# A nanobody against a Desulfovibrionaceae helix-turn-helix protein

The target was a helix-turn-helix domain-containing protein from Desulfovibrionaceae.

Target sequence: NMRAGTVKQCLFGSALVNIRESLQISQYQLAKRTGIAEEYLNKLENSKREPKARMIIRLGRGLGVSPGDLLNEMDRLMRLEEDE

Starting nanobody, numbered sequentially along the chain: EVQLVESGGGVVQPGGSLRLSCAASGFTIDHYILYWYRQAAGIERELIARITKFGRTKYVDSVKGRFTISRDNSENTMYLQMNSLRAEDTGLYYCAARGWAPGGSGSVNYWGQGTLVTVSS

Predicted structure:
Amino acid sequence: NMRAGTVKQCLFGSALVNIRESLQISQYQLAKRTGIAEEYLNKLENSKREPKARMIIRLGRGLGVSPGDLLNEMDRLMRLEEDE
Amino acid sequence: EVQLVESGGGVVQPGGSLRLSCAASGFTIDHYILYWYRQAAGIERELIARITKFGRTKYVDSVKGRFTISRDNSENTMYLQMNSLRAEDTGLYYCAARGWAPGGSGSVNYWGQGTLVTVSS
Repeated sequence: NMRAGTVKQCLFGSALVNIRESLQISQYQLAKRTGIAEEYLNKLENSKREPKARMIIRLGRGLGVSPGDLLNEMDRLMRLEEDE
Repeated sequence: EVQLVESGGGVVQPGGSLRLSCAASGFTIDHYILYWYRQAAGIERELIARITKFGRTKYVDSVKGRFTISRDNSENTMYLQMNSLRAEDTGLYYCAARGWAPGGSGSVNYWGQGTLVTVSS
């Protein structure tokens, strides 16, 4: 079984961390900008929750990037994990 | 404050082995793609291995079968096991952690300072 992690952990959390840290924005600052509770951001980043589309839009706006940047980064990470 | 520090370099004979370590401080490696690069004198820095969050690896052809990249997120450390070393493996070895860059082309978020590997007969 090549897919030891077939129970999907959401890579959105890693995409969010990668973008947020690359822009030098803290969880606290992102929470403040978006109105999203810092606890909820932490759950997203630790893959405890999958965001709905409206949340992805809010996060992109709070980071100052396209919401598509979040999805493209998630897709990039997924491809790297799946590619042989 | 934020650092990657390589260690484990040294002088070895051809055919020998070394294990390099890359310890991170000031951030956690968990979400990052991690890389080893090397630079021989007079040559541009060369990517030689990468490892993803869940352990998928890729290597350049010249090191396949001889080098193994690994990560230990609980120790916040990445490793490079180098076996069957050759003179052409001589160079300065850097670790790197890569995050996100606008437009999708990679930029390296954090670099180490390098550890020297010399393979001499």

All structures and binding outcomes here were computed predictions, not measurements.

## CDR2 and the target's E81

In trial 1, K53N and R56M made the binder's predicted binding far worse. Binder K53 had hydrogen-bonded to target S14 and, through its backbone, to E81, while binder R56 had bonded to the E81 backbone and formed a salt bridge with target E84. The variant could not be placed reliably, and the starting design remained the reference, the best design so far.

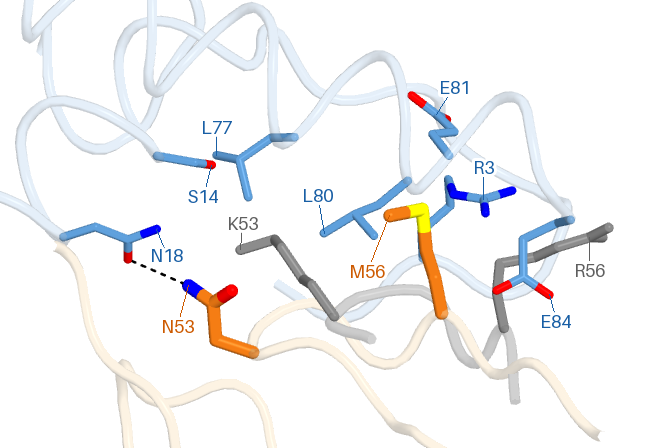
K53N and R56M near target S14, E81 and E84, with old side chains gray, new ones orange and target residues blue. Only one of the repeated predictions is pictured each time, with dashes for its possible hydrogen bonds; a bond that most other predictions lack is treated as absent in the text.

Following T28K and K53V in trial 2, the modeled complex was more stable, and this design became the reference. Binder position 28 made no lasting contact in either form. V53 gave up the bond to target S14 but kept the backbone bond to E81, suggesting that the lysine side chain was dispensable. Elsewhere, binder H31 gained a backbone bond to target N18, and binder F54 reached target M2.

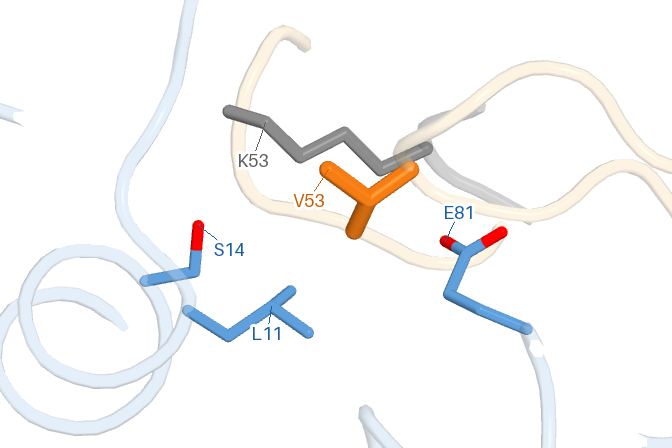
K53V beside target L11, S14 and E81.

In trial 3, Y32Q and T52M were predicted to make the binder stick far less tightly. Q32 hydrogen-bonded to target N18 but no longer to E21, and M52 lost threonine's bond to target E81 and its packing against L80. The binder shifted, and its F54 lost hold of E81.

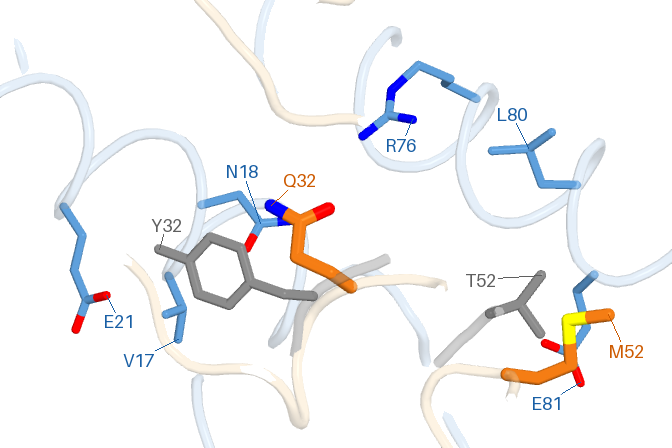
Y32Q and T52M with target N18, E21, L80 and E81.

## CDR3 and the surface around target I19

T52P and W100F, in trial 4, were expected to lower affinity greatly. Binder W100 had lain across target N18, I19, S22, L23, V65, D69 and E73, with a backbone bond to S22. No reliable pose emerged. The smaller ring may have covered this surface poorly, or proline, lacking a hydroxyl for E81, may have disturbed CDR2.

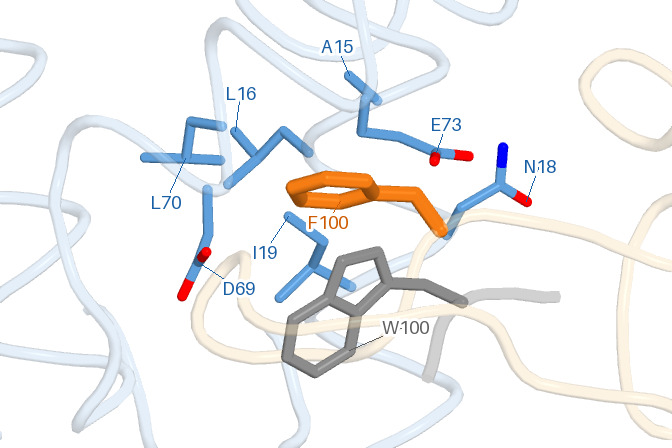
W100F overlaid on the reference pose, near target I19, D69 and E73.

The predicted consequence of R50F and W100A in trial 5 was greatly weakened binding, again without a dependable pose. Binder R50 had only grazed target L80, so removal of the broad tryptophan ring seemed the likelier cause, though the changes were not separated.

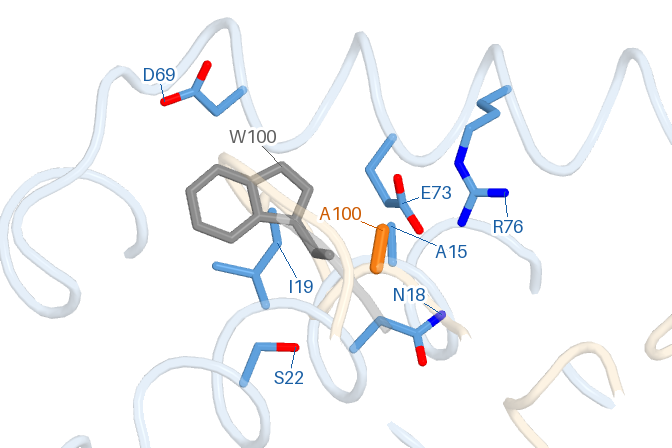
W100A overlaid on the reference pose, near target I19, S22 and E73.

## Around target L80

For I33V and N109Y in trial 6, computed affinity improved on the reference, and both changes were carried forward. V33 still rested against target L80 but no longer reached L77, and Y109 lost asparagine's hydrogen bond to target S22. Binder F54 gained packing against target Q9. These contacts did not readily explain the gain.

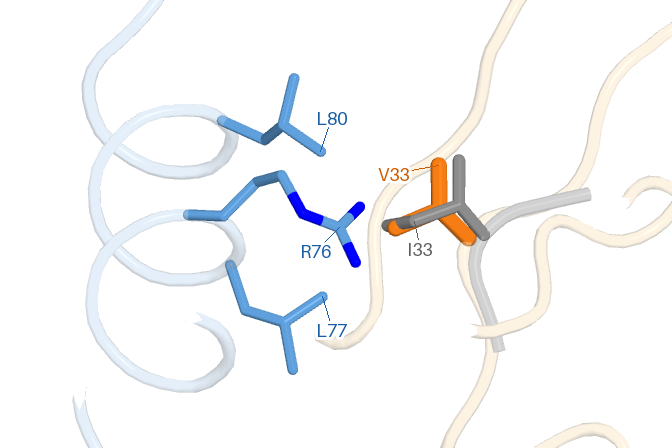
I33V beside target R76, L77 and L80.

In trial 7, R50Y and R56Y made the design bind far worse in the prediction, and its placement was uncertain. Binder R50 had brushed target L80 and D83, while R56 had packed against target E81 and bonded to its backbone. Removing two positive charges beside this acidic stretch plausibly cost attraction.

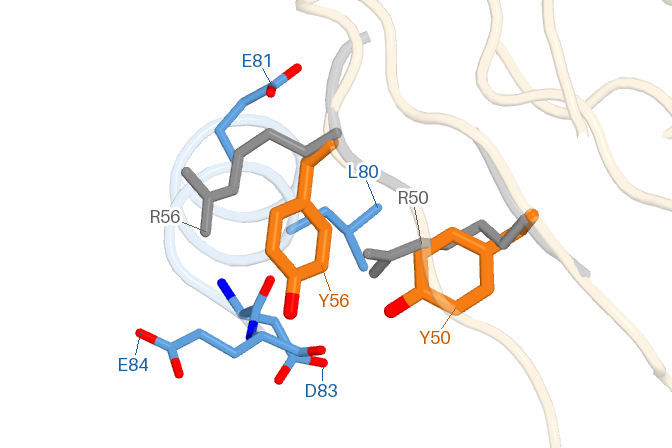
R50Y and R56Y overlaid on the reference pose, near target L80, E81, D83 and E84.

## CDR1 and CDR2 along target Q9 to E21

After H31S and Y32N in trial 8, the modeled complex was much less stable. S31 kept the packing against target S14 and V17 but lost histidine's hydrogen bonds to S14 and N46. N32 scarcely reached target N18 and lost the bond to E21. The shorter side chains apparently could not span the same gaps.

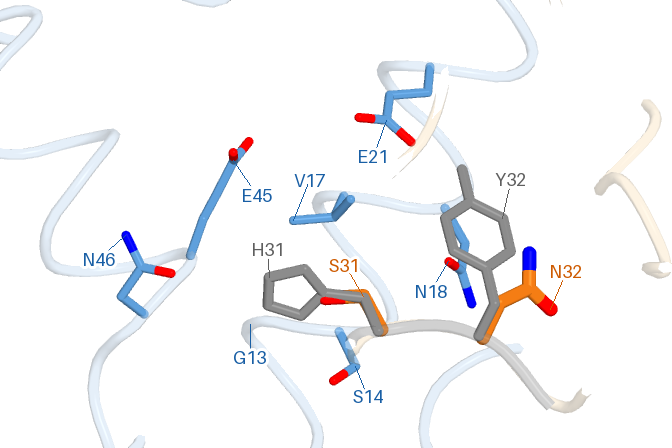
H31S and Y32N with target S14, V17, N18, E21 and N46.

In trial 9, I29F and F54Y were predicted to make the binder stick more tightly, and the variant became the reference. Binder position 29 had no persistent contact before or after. Y54 kept its hold on target L11 and E81, and exchanged packing against V7 and Q9 for packing against K8 and a hydrogen bond to the Q9 backbone, presumably through its hydroxyl. Binder K28 also settled against target V17 and E21, so F29 may have helped indirectly by adjusting CDR1.

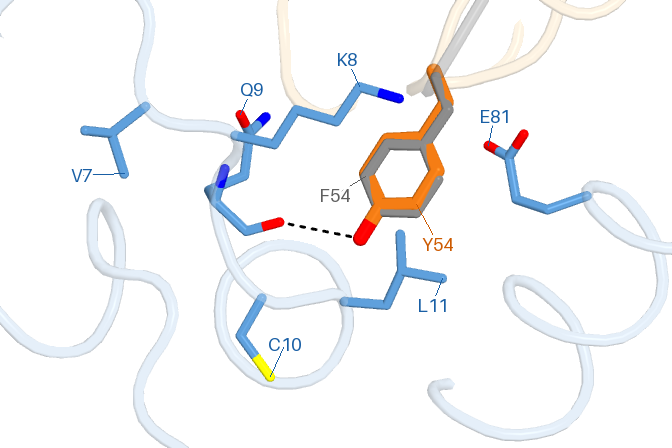
F54Y beside target K8, Q9, L11 and E81.

Y32V and R50L, in trial 10, were expected to reduce affinity sharply. V32 only skimmed target N18 and could not bond to E21, while L50 lost the bond that arginine had by then formed with the target's L80 backbone. Binder K58 also lost its salt bridge to target D83, although binder R56 gained one. Aliphatic side chains seemed poor substitutes for these hydrogen-bond donors.

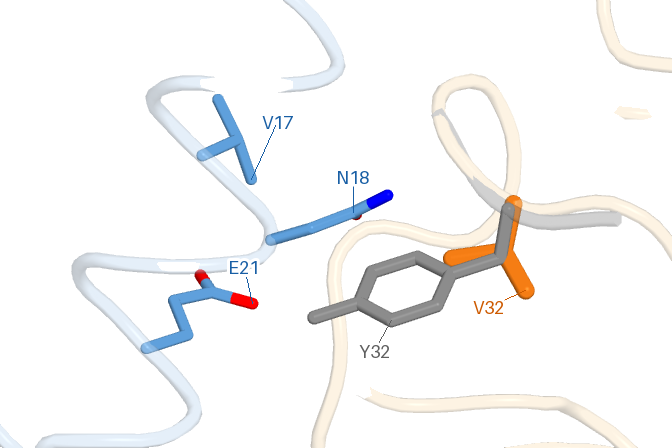
Y32V beside target V17, N18 and E21.

The computed consequence of Y32W and V53H in trial 11 was much weaker binding. The new side chains' own contacts did not explain it: W32 hydrogen-bonded to target N18 and E21, and H53 to target S14. However, position 53 lost its backbone bond to target E81, and binder H31 lost its bonds to target N18 and N46. The added bulk may have displaced both loops.

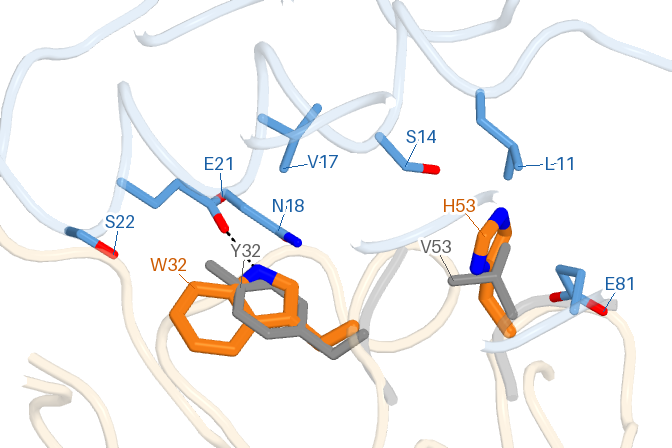
Y32W and V53H with target L11, S14, N18, E21 and E81.

## CDR1 and the contacts at the target's acidic end

With Y32P and R56K in trial 12, predicted affinity fell far below the reference. K56 kept arginine's contacts with target E81 and added a bond to the D83 backbone. P32, however, lost the bond to target E21 and most of the contact with N18, and binder K28 came away from V17 and E21. Proline may have distorted CDR1.

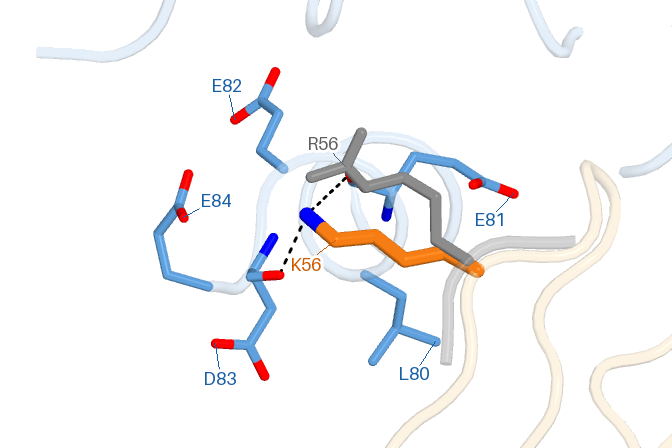
R56K beside target E81, D83 and E84.

In trial 13, H31M and V53T made predicted binding worse. M31 still lay against target S14 and V17, but the hydrogen bonds to Q9, S14, N18 and N46 were gone. T53 traded packing against target L11 for another bond to E81, which apparently did not make up for these losses.

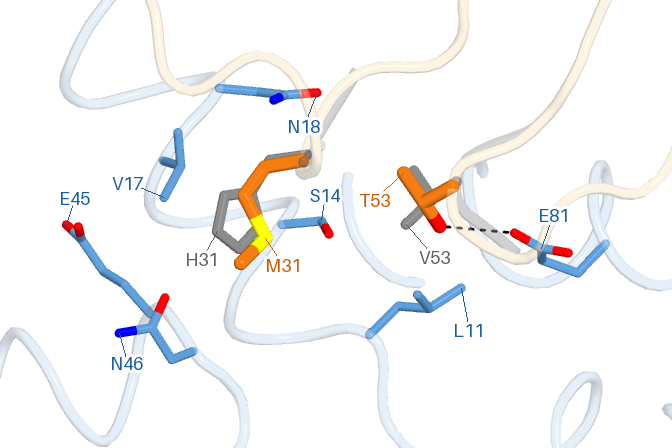
H31M and V53T with target L11, S14, V17, N46 and E81.

Following F27H and K58R in trial 14, the modeled complex was less stable. H27 gained a hydrogen bond to target E21, and R58 engaged target D83 more fully while leaving E84. Binder K28 again lost its contacts with target V17 and E21, perhaps because H27 competed for the same glutamate.

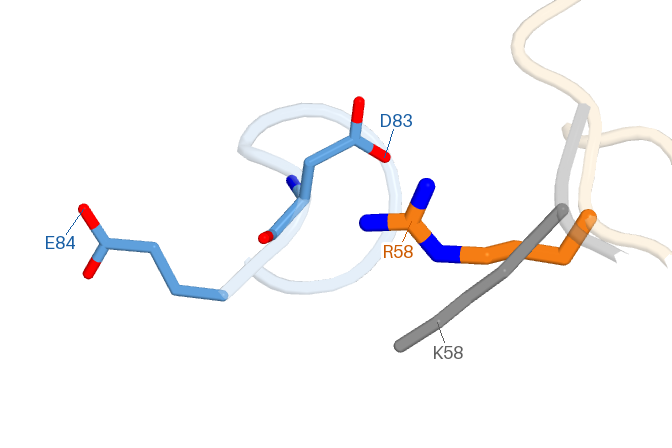
K58R beside target D83 and E84.

In trial 15, Y32N and R56K were predicted to make the binder stick less tightly. N32 bonded to target N18 but lost tyrosine's packing there and its bond to E21. K56 bonded to the backbone of target E81 and D83 and formed a salt bridge with E84. The decline was milder than in trial 12, which differed only at binder position 32, so asparagine appeared better tolerated than proline.

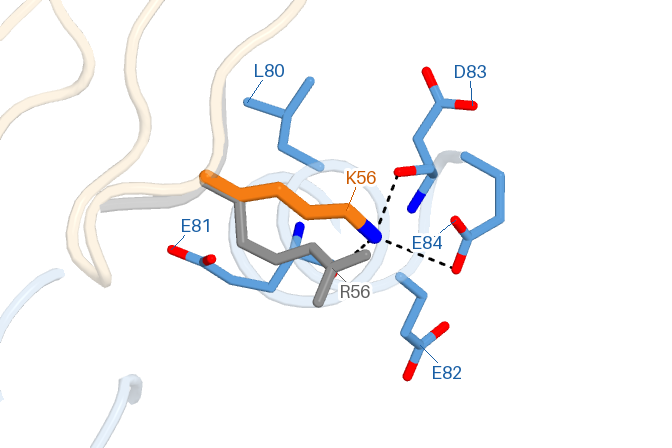
R56K with target L80, E81, D83 and E84.

## CDR1 and CDR3 around target N18 and I19

Y32L and W100Y, in trial 16, were expected to lower affinity greatly. L32 made no lasting contact, and binder H31 lost its backbone bond to target N18. Y100 kept target I19, S22 and V65 and added a hydrogen bond to D69, but no longer covered L23 or E73. The new polar bond seemed insufficient to offset the losses at the two sites.

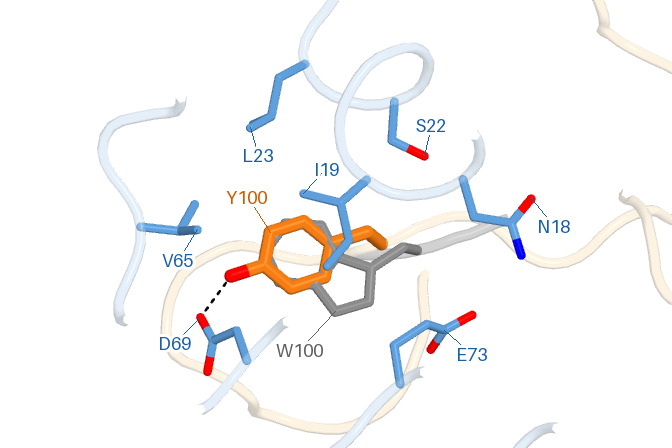
W100Y among target I19, S22, L23, V65, D69 and E73.

## The whole interface

The best design came from trial 9. It carried T28K, I29F, I33V, K53V, F54Y and N109Y, had a confidently modeled interface, and was predicted to bind far better than the start.

Final sequence: EVQLVESGGGVVQPGGSLRLSCAASGFKFDHYVLYWYRQAAGIERELIARITVYGRTKYVDSVKGRFTISRDNSENTMYLQMNSLRAEDTGLYYCAARGWAPGGSGSVYYWGQGTLVTVSS

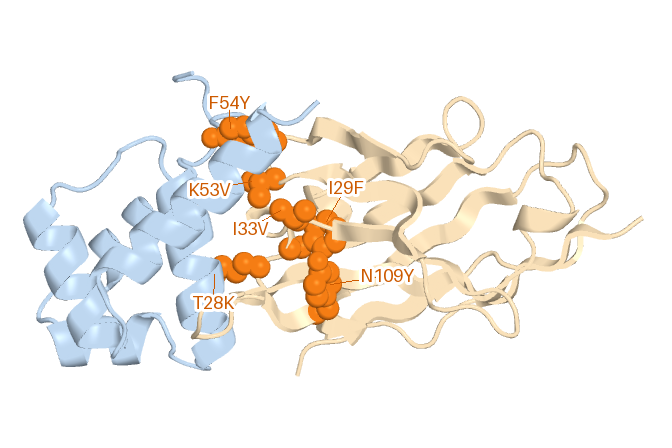
The final complex, with the target pale blue, the binder pale orange and the side chains that differ from the start as orange spheres.

Because changes came in pairs, preferences at single positions remained inferences. In CDR1, the predictions favored a polar ring at binder position 31, where histidine bonded to target Q9, S14 and N46, and tyrosine at 32, which lay against target N18 while reaching E21. In CDR3, they favored the broad ring of W100 over the hydrophobic patch of target I19, L23 and V65.

In CDR2, the favored arrangement had a small hydroxyl-bearing side chain at 52 for target E81, a compact nonpolar one at 53 against target L11, and tyrosine at 54 reaching the target's Q9 backbone. Basic residues at binder positions 50, 56 and 58 faced the target's acidic end.

The predictions disfavored every design that replaced binder H31, Y32 or W100, or removed the charge of R50 or R56. They also argued against adding hydrogen bonds at the expense of existing packing or backbone contacts nearby.